Biochemist: How does a small protein grip a site where exposed backbone needs hydrogen bonds, greasy side chains need cover, and charged residues lie among them? Our target is a DUF1573 domain-containing protein from Labilibaculum.

Its sequence is: MFCVWFFAEDYSVCPISTQVTQIKFDIMEIDMGQLEQGKPKTVSFQYKNIGEHPLLIQHVETSCGCTQPEWTKQPIKPGDSAEIKVSYDAKYSGRFFKTITVFCNTLNGMNELKIKGEVKLSVNNK

The starting minibinder, 75 residues long, is: GPSSPYEYENYLVNFKGKKYYVLVAIERDEDDPDIYKLTAYLYLNGKLYSKEKKVKYYNLYIIAKLILAFLKKIN

A model of the two together, with the target as the first chain:
Amino acid sequence: MFCVWFFAEDYSVCPISTQVTQIKFDIMEIDMGQLEQGKPKTVSFQYKNIGEHPLLIQHVETSCGCTQPEWTKQPIKPGDSAEIKVSYDAKYSGRFFKTITVFCNTLNGMNELKIKGEVKLSVNNK
Amino acid sequence: GPSSPYEYENYLVNFKGKKYYVLVAIERDEDDPDIYKLTAYLYLNGKLYSKEKKVKYYNLYIIAKLILAFLKKIN
Repeated sequence: MFCVWFFAEDYSVCPISTQVTQIKFDIMEIDMGQLEQGKPKTVSFQYKNIGEHPLLIQHVETSCGCTQPEWTKQPIKPGDSAEIKVSYDAKYSGRFFKTITVFCNTLNGMNELKIKGEVKLSVNNK
Repeated sequence: GPSSPYEYENYLVNFKGKKYYVLVAIERDEDDPDIYKLTAYLYLNGKLYSKEKKVKYYNLYIIAKLILAFLKKIN
């Protein structure tokens, strides 16, 4: 027996397996283009819950501290959309390619997003 | 940096003859590592409801009490 019963309340709670759904990103790689050194840039990765259960972003990992993600911690109902915002700090000049790893309640459990671009040297600070 | 992982527990709940699917997120409190933050989520009629509670420990009975209090407020 793995349920709790409150008979006077006509109430019971039974643990069930974590339900798996399906996530779809519109685009999994964004070219941020040219950035100015020292001027951060933010892009958004849109996603949709295309499965039959609530979708939850469990956490998001980045390949370096130069990349800052932001996402909703609430579940997304079937058919709903949301976004993961990714900011790049642009501290170092040159070309960059960074990976963002999204963990969620889907069969694969892990989705890789990518940002790339080029930071222009701050020759004149203006 | 990245946020800490959430643990998620799913529950089938019967309350006064109706069935509810409740998701409970479980995480340690950011300010006090001896505290757990439990957040119950429910979709009902296309609307997301939630309720959080901080506890020093949890088990199925404590979660059941949280969910009952949560459902009483919604209904």

Structural biologist: The structures and outcomes we discuss all come from computation, with no measured affinities behind them. The binder's first strand pairs with the target backbone from S12 to I16. Its helix covers target V4, F6 and Y11, and its third strand meets the target loop around P75.

Biochemist: Take each mutant against the current lead, initially the starting binder. What does V13A/A64P/L68M do?

Structural biologist: Predicted binding is about the same, so the lead stays. In the first strand, alanine keeps target V13 but loses target Y11. In the helix, proline adds target F6 and methionine retains leucine's partners. Gains and losses may cancel.

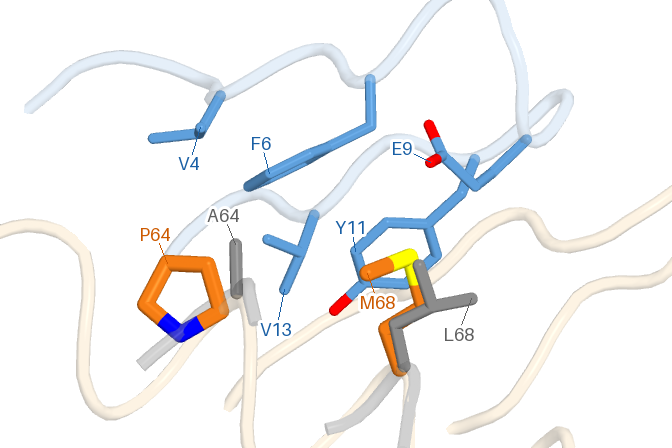
A64P/L68M near target V4, F6, E9, Y11 and V13, with old side chains gray, new ones orange and target residues blue. Throughout, dashed lines are the polar contacts of just the one model drawn; the text goes by what most predictions agree on, which may be fewer bonds.

Biochemist: And L48N/L71F/K72F?

Structural biologist: Predicted affinity is far lower, with no reliable placement of the binder. In the lead, binder L48 rests on target Q74, and helix residue K72 forms a salt bridge with target E9. Phenylalanine cannot supply that charge, though any of the mutations could be responsible.

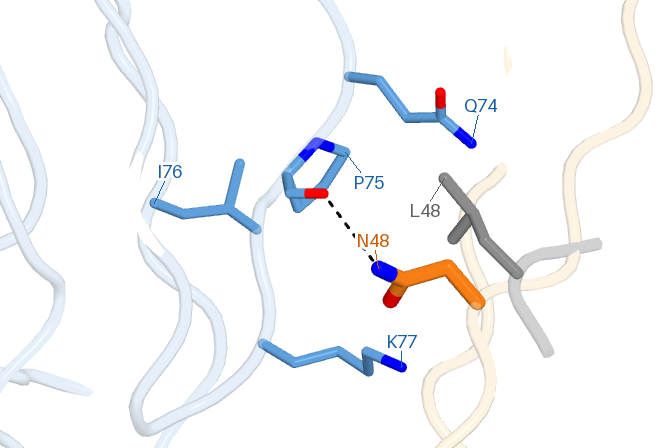
L48N beside target Q74, P75, I76 and K77.

Biochemist: What about Y43F/Y61K?

Structural biologist: Predicted binding is stronger, making this the current lead. In the third strand, F43 keeps target P54, P75 and K77 but gives up tyrosine's hydrogen bonds. In the helix, K61 loses target F6. Those losses hardly explain a gain, but new hydrogen bonds from binder S3, Y6 and Y8 to the target backbone might.

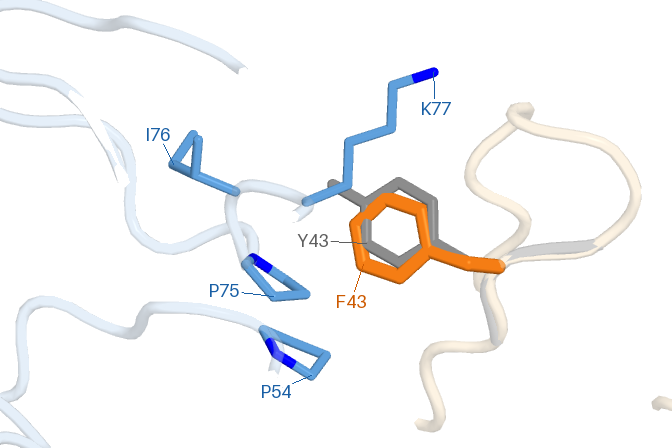
Y43F beside target P54, P75, I76 and K77.

Biochemist: How does Y6R/K16R/L71F compare?

Structural biologist: Predicted affinity is essentially unchanged, and the lead stands. The loop arginines preserve backbone pairing with target Q58 and D10, which plausibly depends little on the side chain. Binder F71 finds no lasting partner.

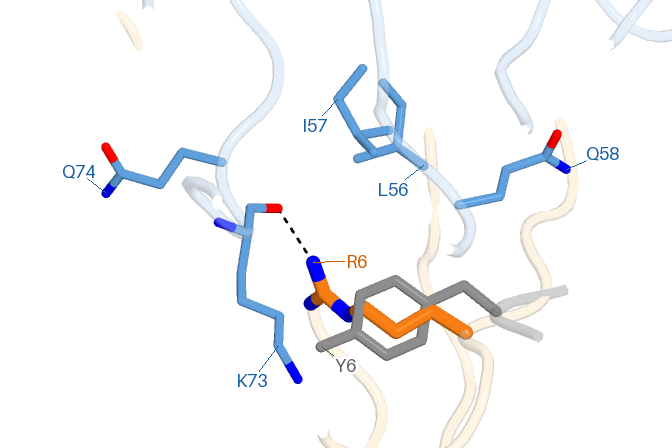
Y6R near target L56, Q58 and K73.

Biochemist: And L60R/K61M/L68F, all in the helix?

Structural biologist: Predicted binding stays about level, so these are left behind. R60 still touches target V4 and P15, probably through its hydrocarbon stem, and hydrogen-bonds to the backbone of target F2. M61 picks up target F6 while F68 releases it, suggesting an even trade.

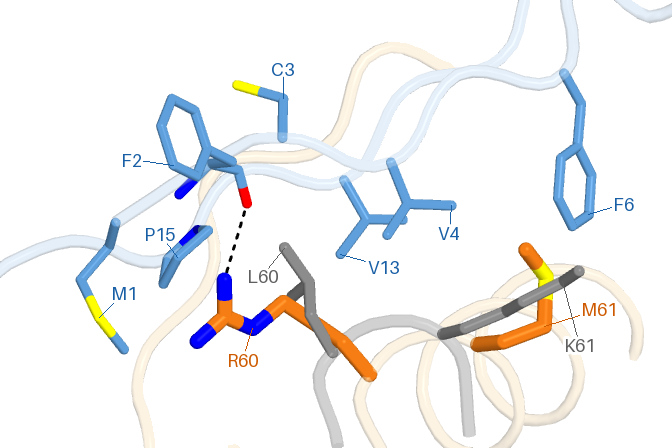
L60R/K61M near target F2, V4, F6 and P15.

Biochemist: What happens with N10W/Y11W/Y41V?

Structural biologist: Predicted binding is much weaker, and the complex is too uncertain to inspect. In the lead, binder N10 and Y11 meet target I16, V13 and P15, while binder Y41 covers target Q74 and P75. Tryptophans may crowd the paired strands, and valine may be too short to replace the ring.

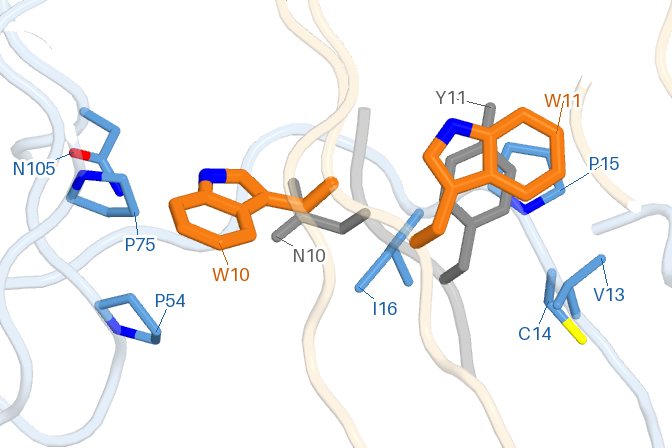
N10W/Y11W near target V13, C14, P15 and I16.

Biochemist: And Y8N/Y11R/L23F?

Structural biologist: Predicted affinity drops sharply, leaving no trustworthy structure. Binder Y8 and L23 normally share target L56, and binder Y11 lies against target V13 and P15. Polar replacements for the tyrosines probably suit these greasy partners poorly.

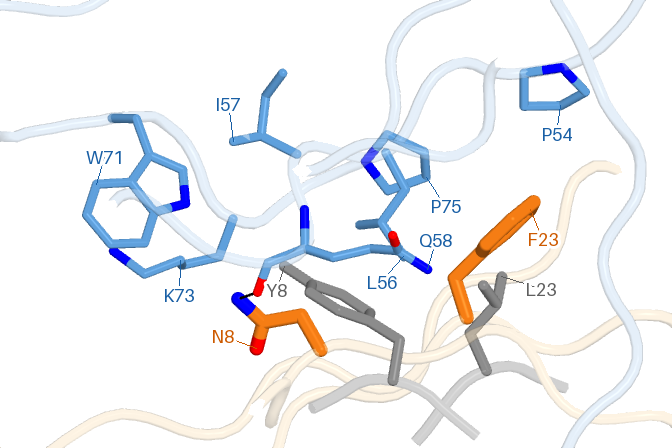
Y8N/L23F near target P54, L56, Q58 and K73.

Biochemist: What does Y41R/K61N/L71F give?

Structural biologist: Far weaker predicted binding. R41 loses the tyrosine's hold on target Q74 and P75, and binder Y6 loses its pairing with target Q58. N61 touches target V4, while F71 only grazes target Y11. I suspect the missing ring at 41, since L71F also appears in a neutral mutant.

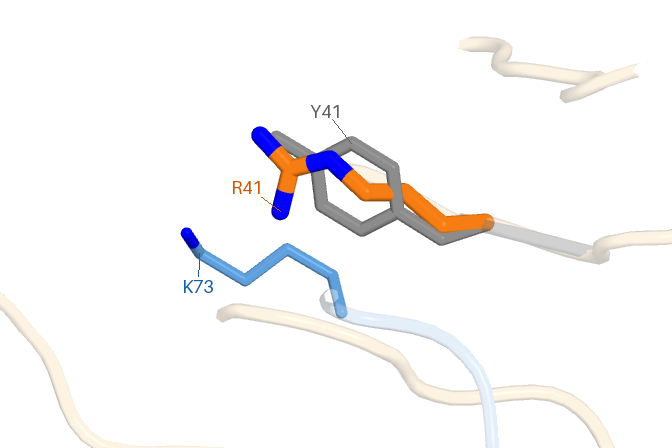
Y41R near target K73, with the old binder laid onto the new pose.

Biochemist: How about L12P/L23F/K72Q?

Structural biologist: Predicted affinity is much lower, with no dependable binding mode. Binder L12 pairs with the backbone of target C14, and proline lacks the amide hydrogen that strand pairing uses. Removing the binder's K72 salt bridge to target E9 may add to the cost.

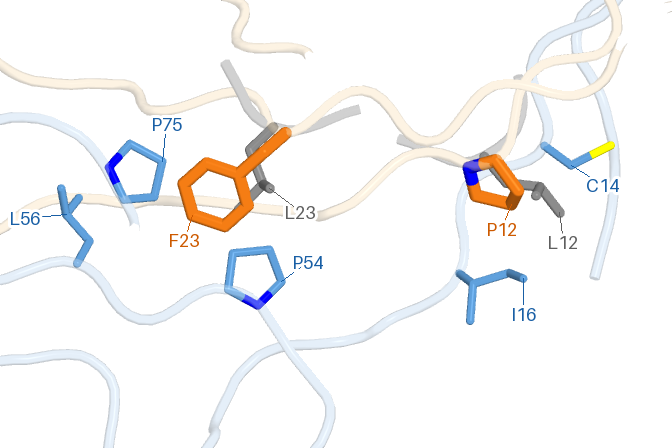
L12P/L23F near target C14, I16, P54 and L56.

Biochemist: And K61R/A64F/I67D in the helix?

Structural biologist: Predicted binding weakens greatly, and the binder's position is unresolved. In the lead, A64 nestles against target V4, F6 and V13, and I67 meets target Y11. Phenylalanine may overfill the first spot, while aspartate would put a charge against an aromatic ring.

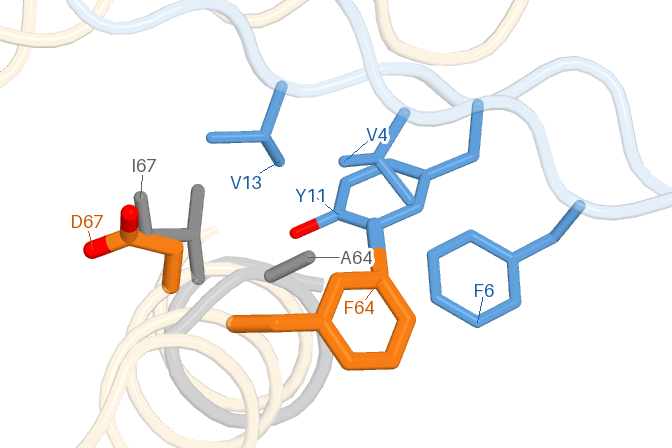
A64F/I67D near target V4, F6, Y11 and V13.

Biochemist: What about L23V/Y41Q/F43V, across the second and third strands?

Structural biologist: Predicted affinity is lower. The original side chains together cover target P54, L56, Q74, P75 and K77. Now the binder shifts, V23 and Q41 merely brush the target, and V43 meets target Q74. Smaller side chains seem to cover this patch less well.

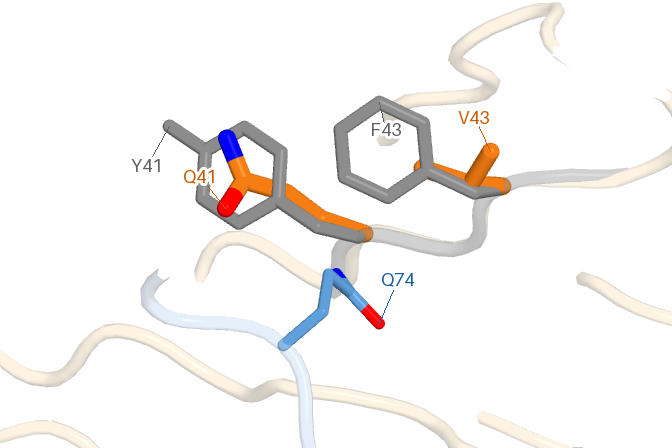
F43V/Y41Q near target Q74, with the old binder laid onto the new pose.

Biochemist: And P5G/L12P/L68Y?

Structural biologist: Predicted binding is far weaker, and no credible complex emerges. In the lead, P5 touches target H59, and L68 covers target F6, E9 and Y11. The recurrence of L12P suggests broken pairing with target C14, although that mutation never appears alone.

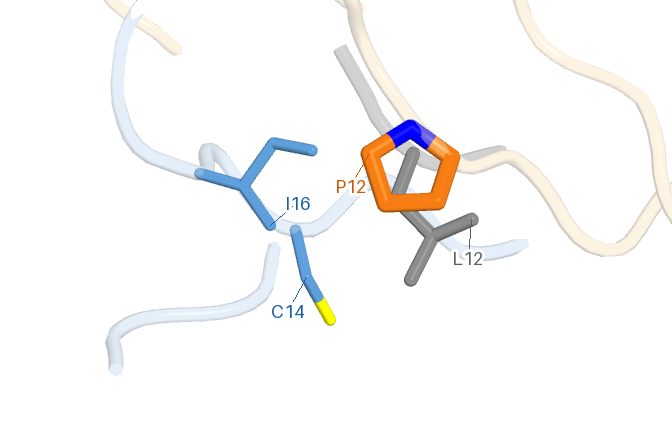
L12P beside target C14 and I16.

Biochemist: How does N10I/F15Y/Y41W fare?

Structural biologist: Predicted affinity is higher, and it becomes the current lead. I10 keeps its backbone pairing with target I16, extends it to S17, and reaches target L56 and N105. Y15 stays on target Y11, while W41 moves to target Q58 as the binder shifts. Isoleucine plausibly suits its hydrophobic neighbours better than asparagine, but the credit cannot be divided.

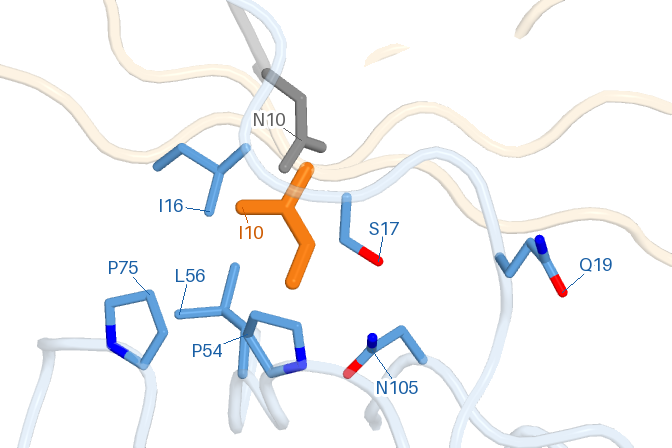
N10I near target I16, S17, L56 and N105.

Biochemist: And S3G/L60F?

Structural biologist: Predicted binding barely changes, so neither is kept. Binder position 3 has no stable contact either way. In the helix, F60 adds target V13 to leucine's partners C3, V4 and P15, but binder A64 loses that same valine, perhaps offsetting the gain.

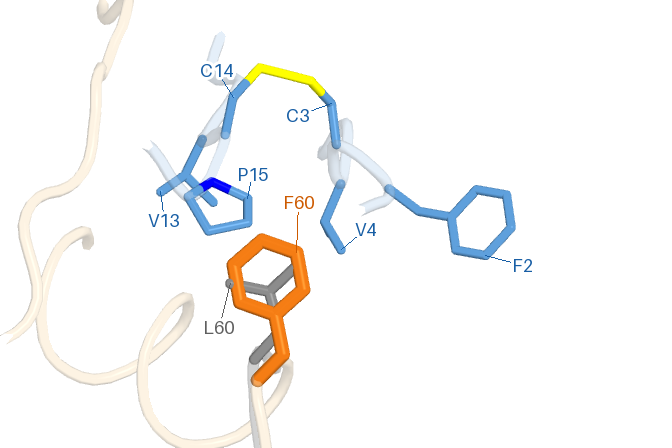
L60F near target C3, V4, V13 and P15.

Biochemist: What about L42V/K65A?

Structural biologist: There is a large fall in predicted affinity. Helix residue K65 lies against target F6, which alanine scarcely reaches, and third-strand V42 loses a faint contact with target Q58. Lysine's long stem may matter, but these small contact changes don't fully explain the fall.

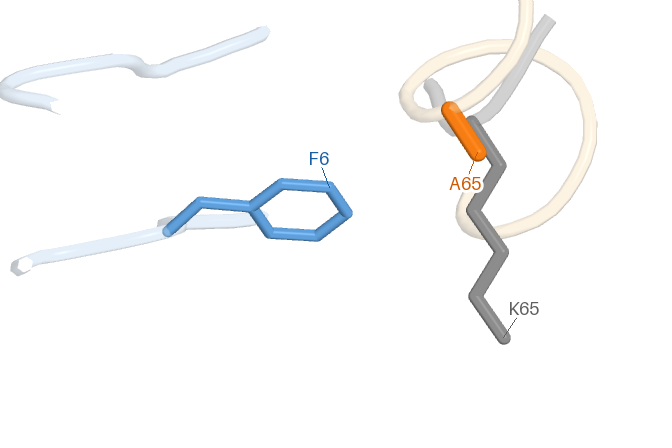
K65A beside target F6.

Biochemist: And L12Q/A25L/L60F?

Structural biologist: Predicted binding is much weaker, without a reliable structure. Besides pairing with target C14, binder L12 leans on target I16, whereas binder A25 has no regular partner. Glutamine can still pair through its backbone, so losing a hydrophobic side chain at 12 may be the trouble.

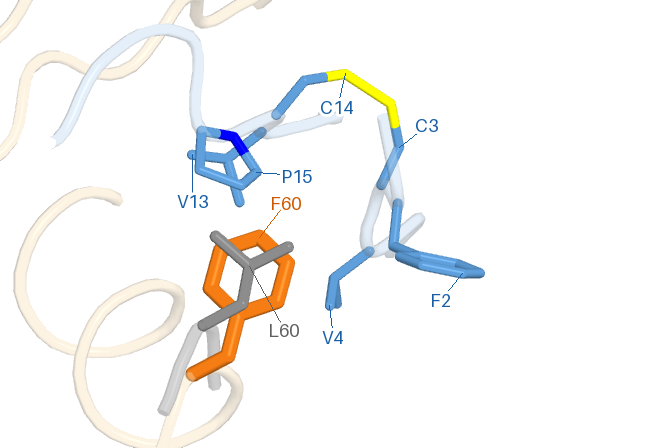
L60F among target F2, C3, V4, V13 and P15.

Biochemist: What does L23I/A25L/L60F do?

Structural biologist: Predicted binding is far stronger, and this becomes the current lead. The binder shifts, and second-strand I23 keeps target L56 while exchanging Q58 and N105 for P54 and P75. L25 now reaches target K73, and F60 adds target V13. Since L60F brings no gain alongside S3G, the second strand may be decisive. Sharing A25L/L60F with the previous mutant also casts more suspicion on L12Q.

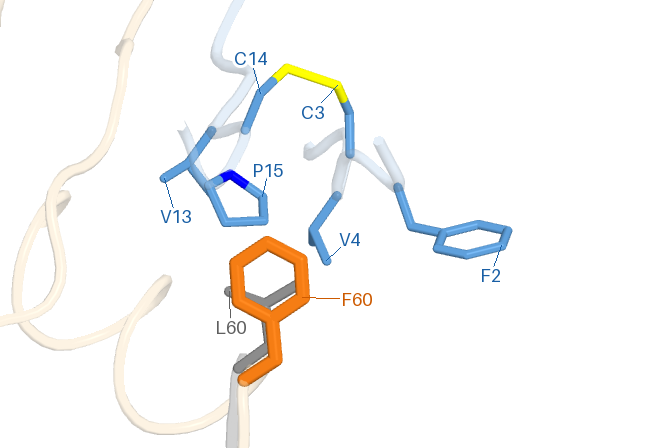
L60F near target C3, V4, V13 and P15, with the old binder laid onto the new pose.

Biochemist: Which design is best overall?

Structural biologist: That one, with far higher predicted affinity than the start and a confidently modelled interface. It carries N10I/F15Y/L23I/A25L/Y41W/Y43F/L60F/Y61K.

Its sequence is: GPSSPYEYEIYLVNYKGKKYYVIVLIERDEDDPDIYKLTAWLFLNGKLYSKEKKVKYYNFKIIAKLILAFLKKIN

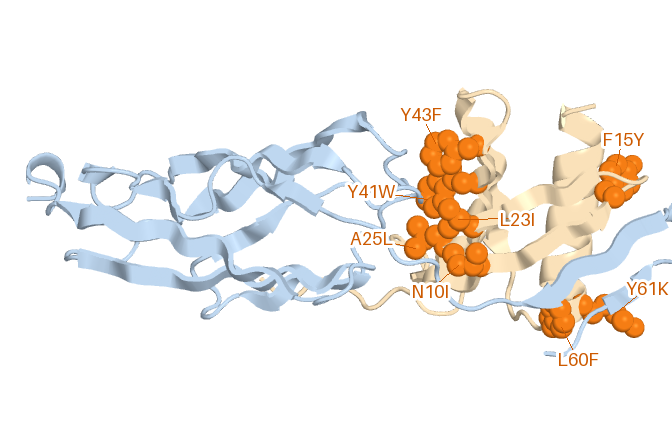
The whole final complex, with the target pale blue, the binder pale orange and side chains that differ from the start as orange spheres.

Biochemist: So what does this target want from a binder?

Structural biologist: The predictions favor backbone pairing from binder positions 10, 12, 14 and 16 to target I16, C14, S12 and D10, supported by aliphatic side chains at binder 10 and 12 and tyrosines at 8 and 11. Across the target patch of P54, L56 and K73 to K77, they favor aliphatic residues at binder 23 and 25 and aromatic rings at 41 and 43. The helix covers target V4, F6, Y11 and P15 with a large side chain at 60, a small one at 64, lysine at 65 and hydrophobic residues at 67 and 68.

Because the mutations come in groups, the warnings are inferences. On the binder, avoid proline or glutamine at 12, losing the ring at 41, tryptophan or arginine at 11, bulk at 64, a shortened side chain at 65 and negative charge at 67.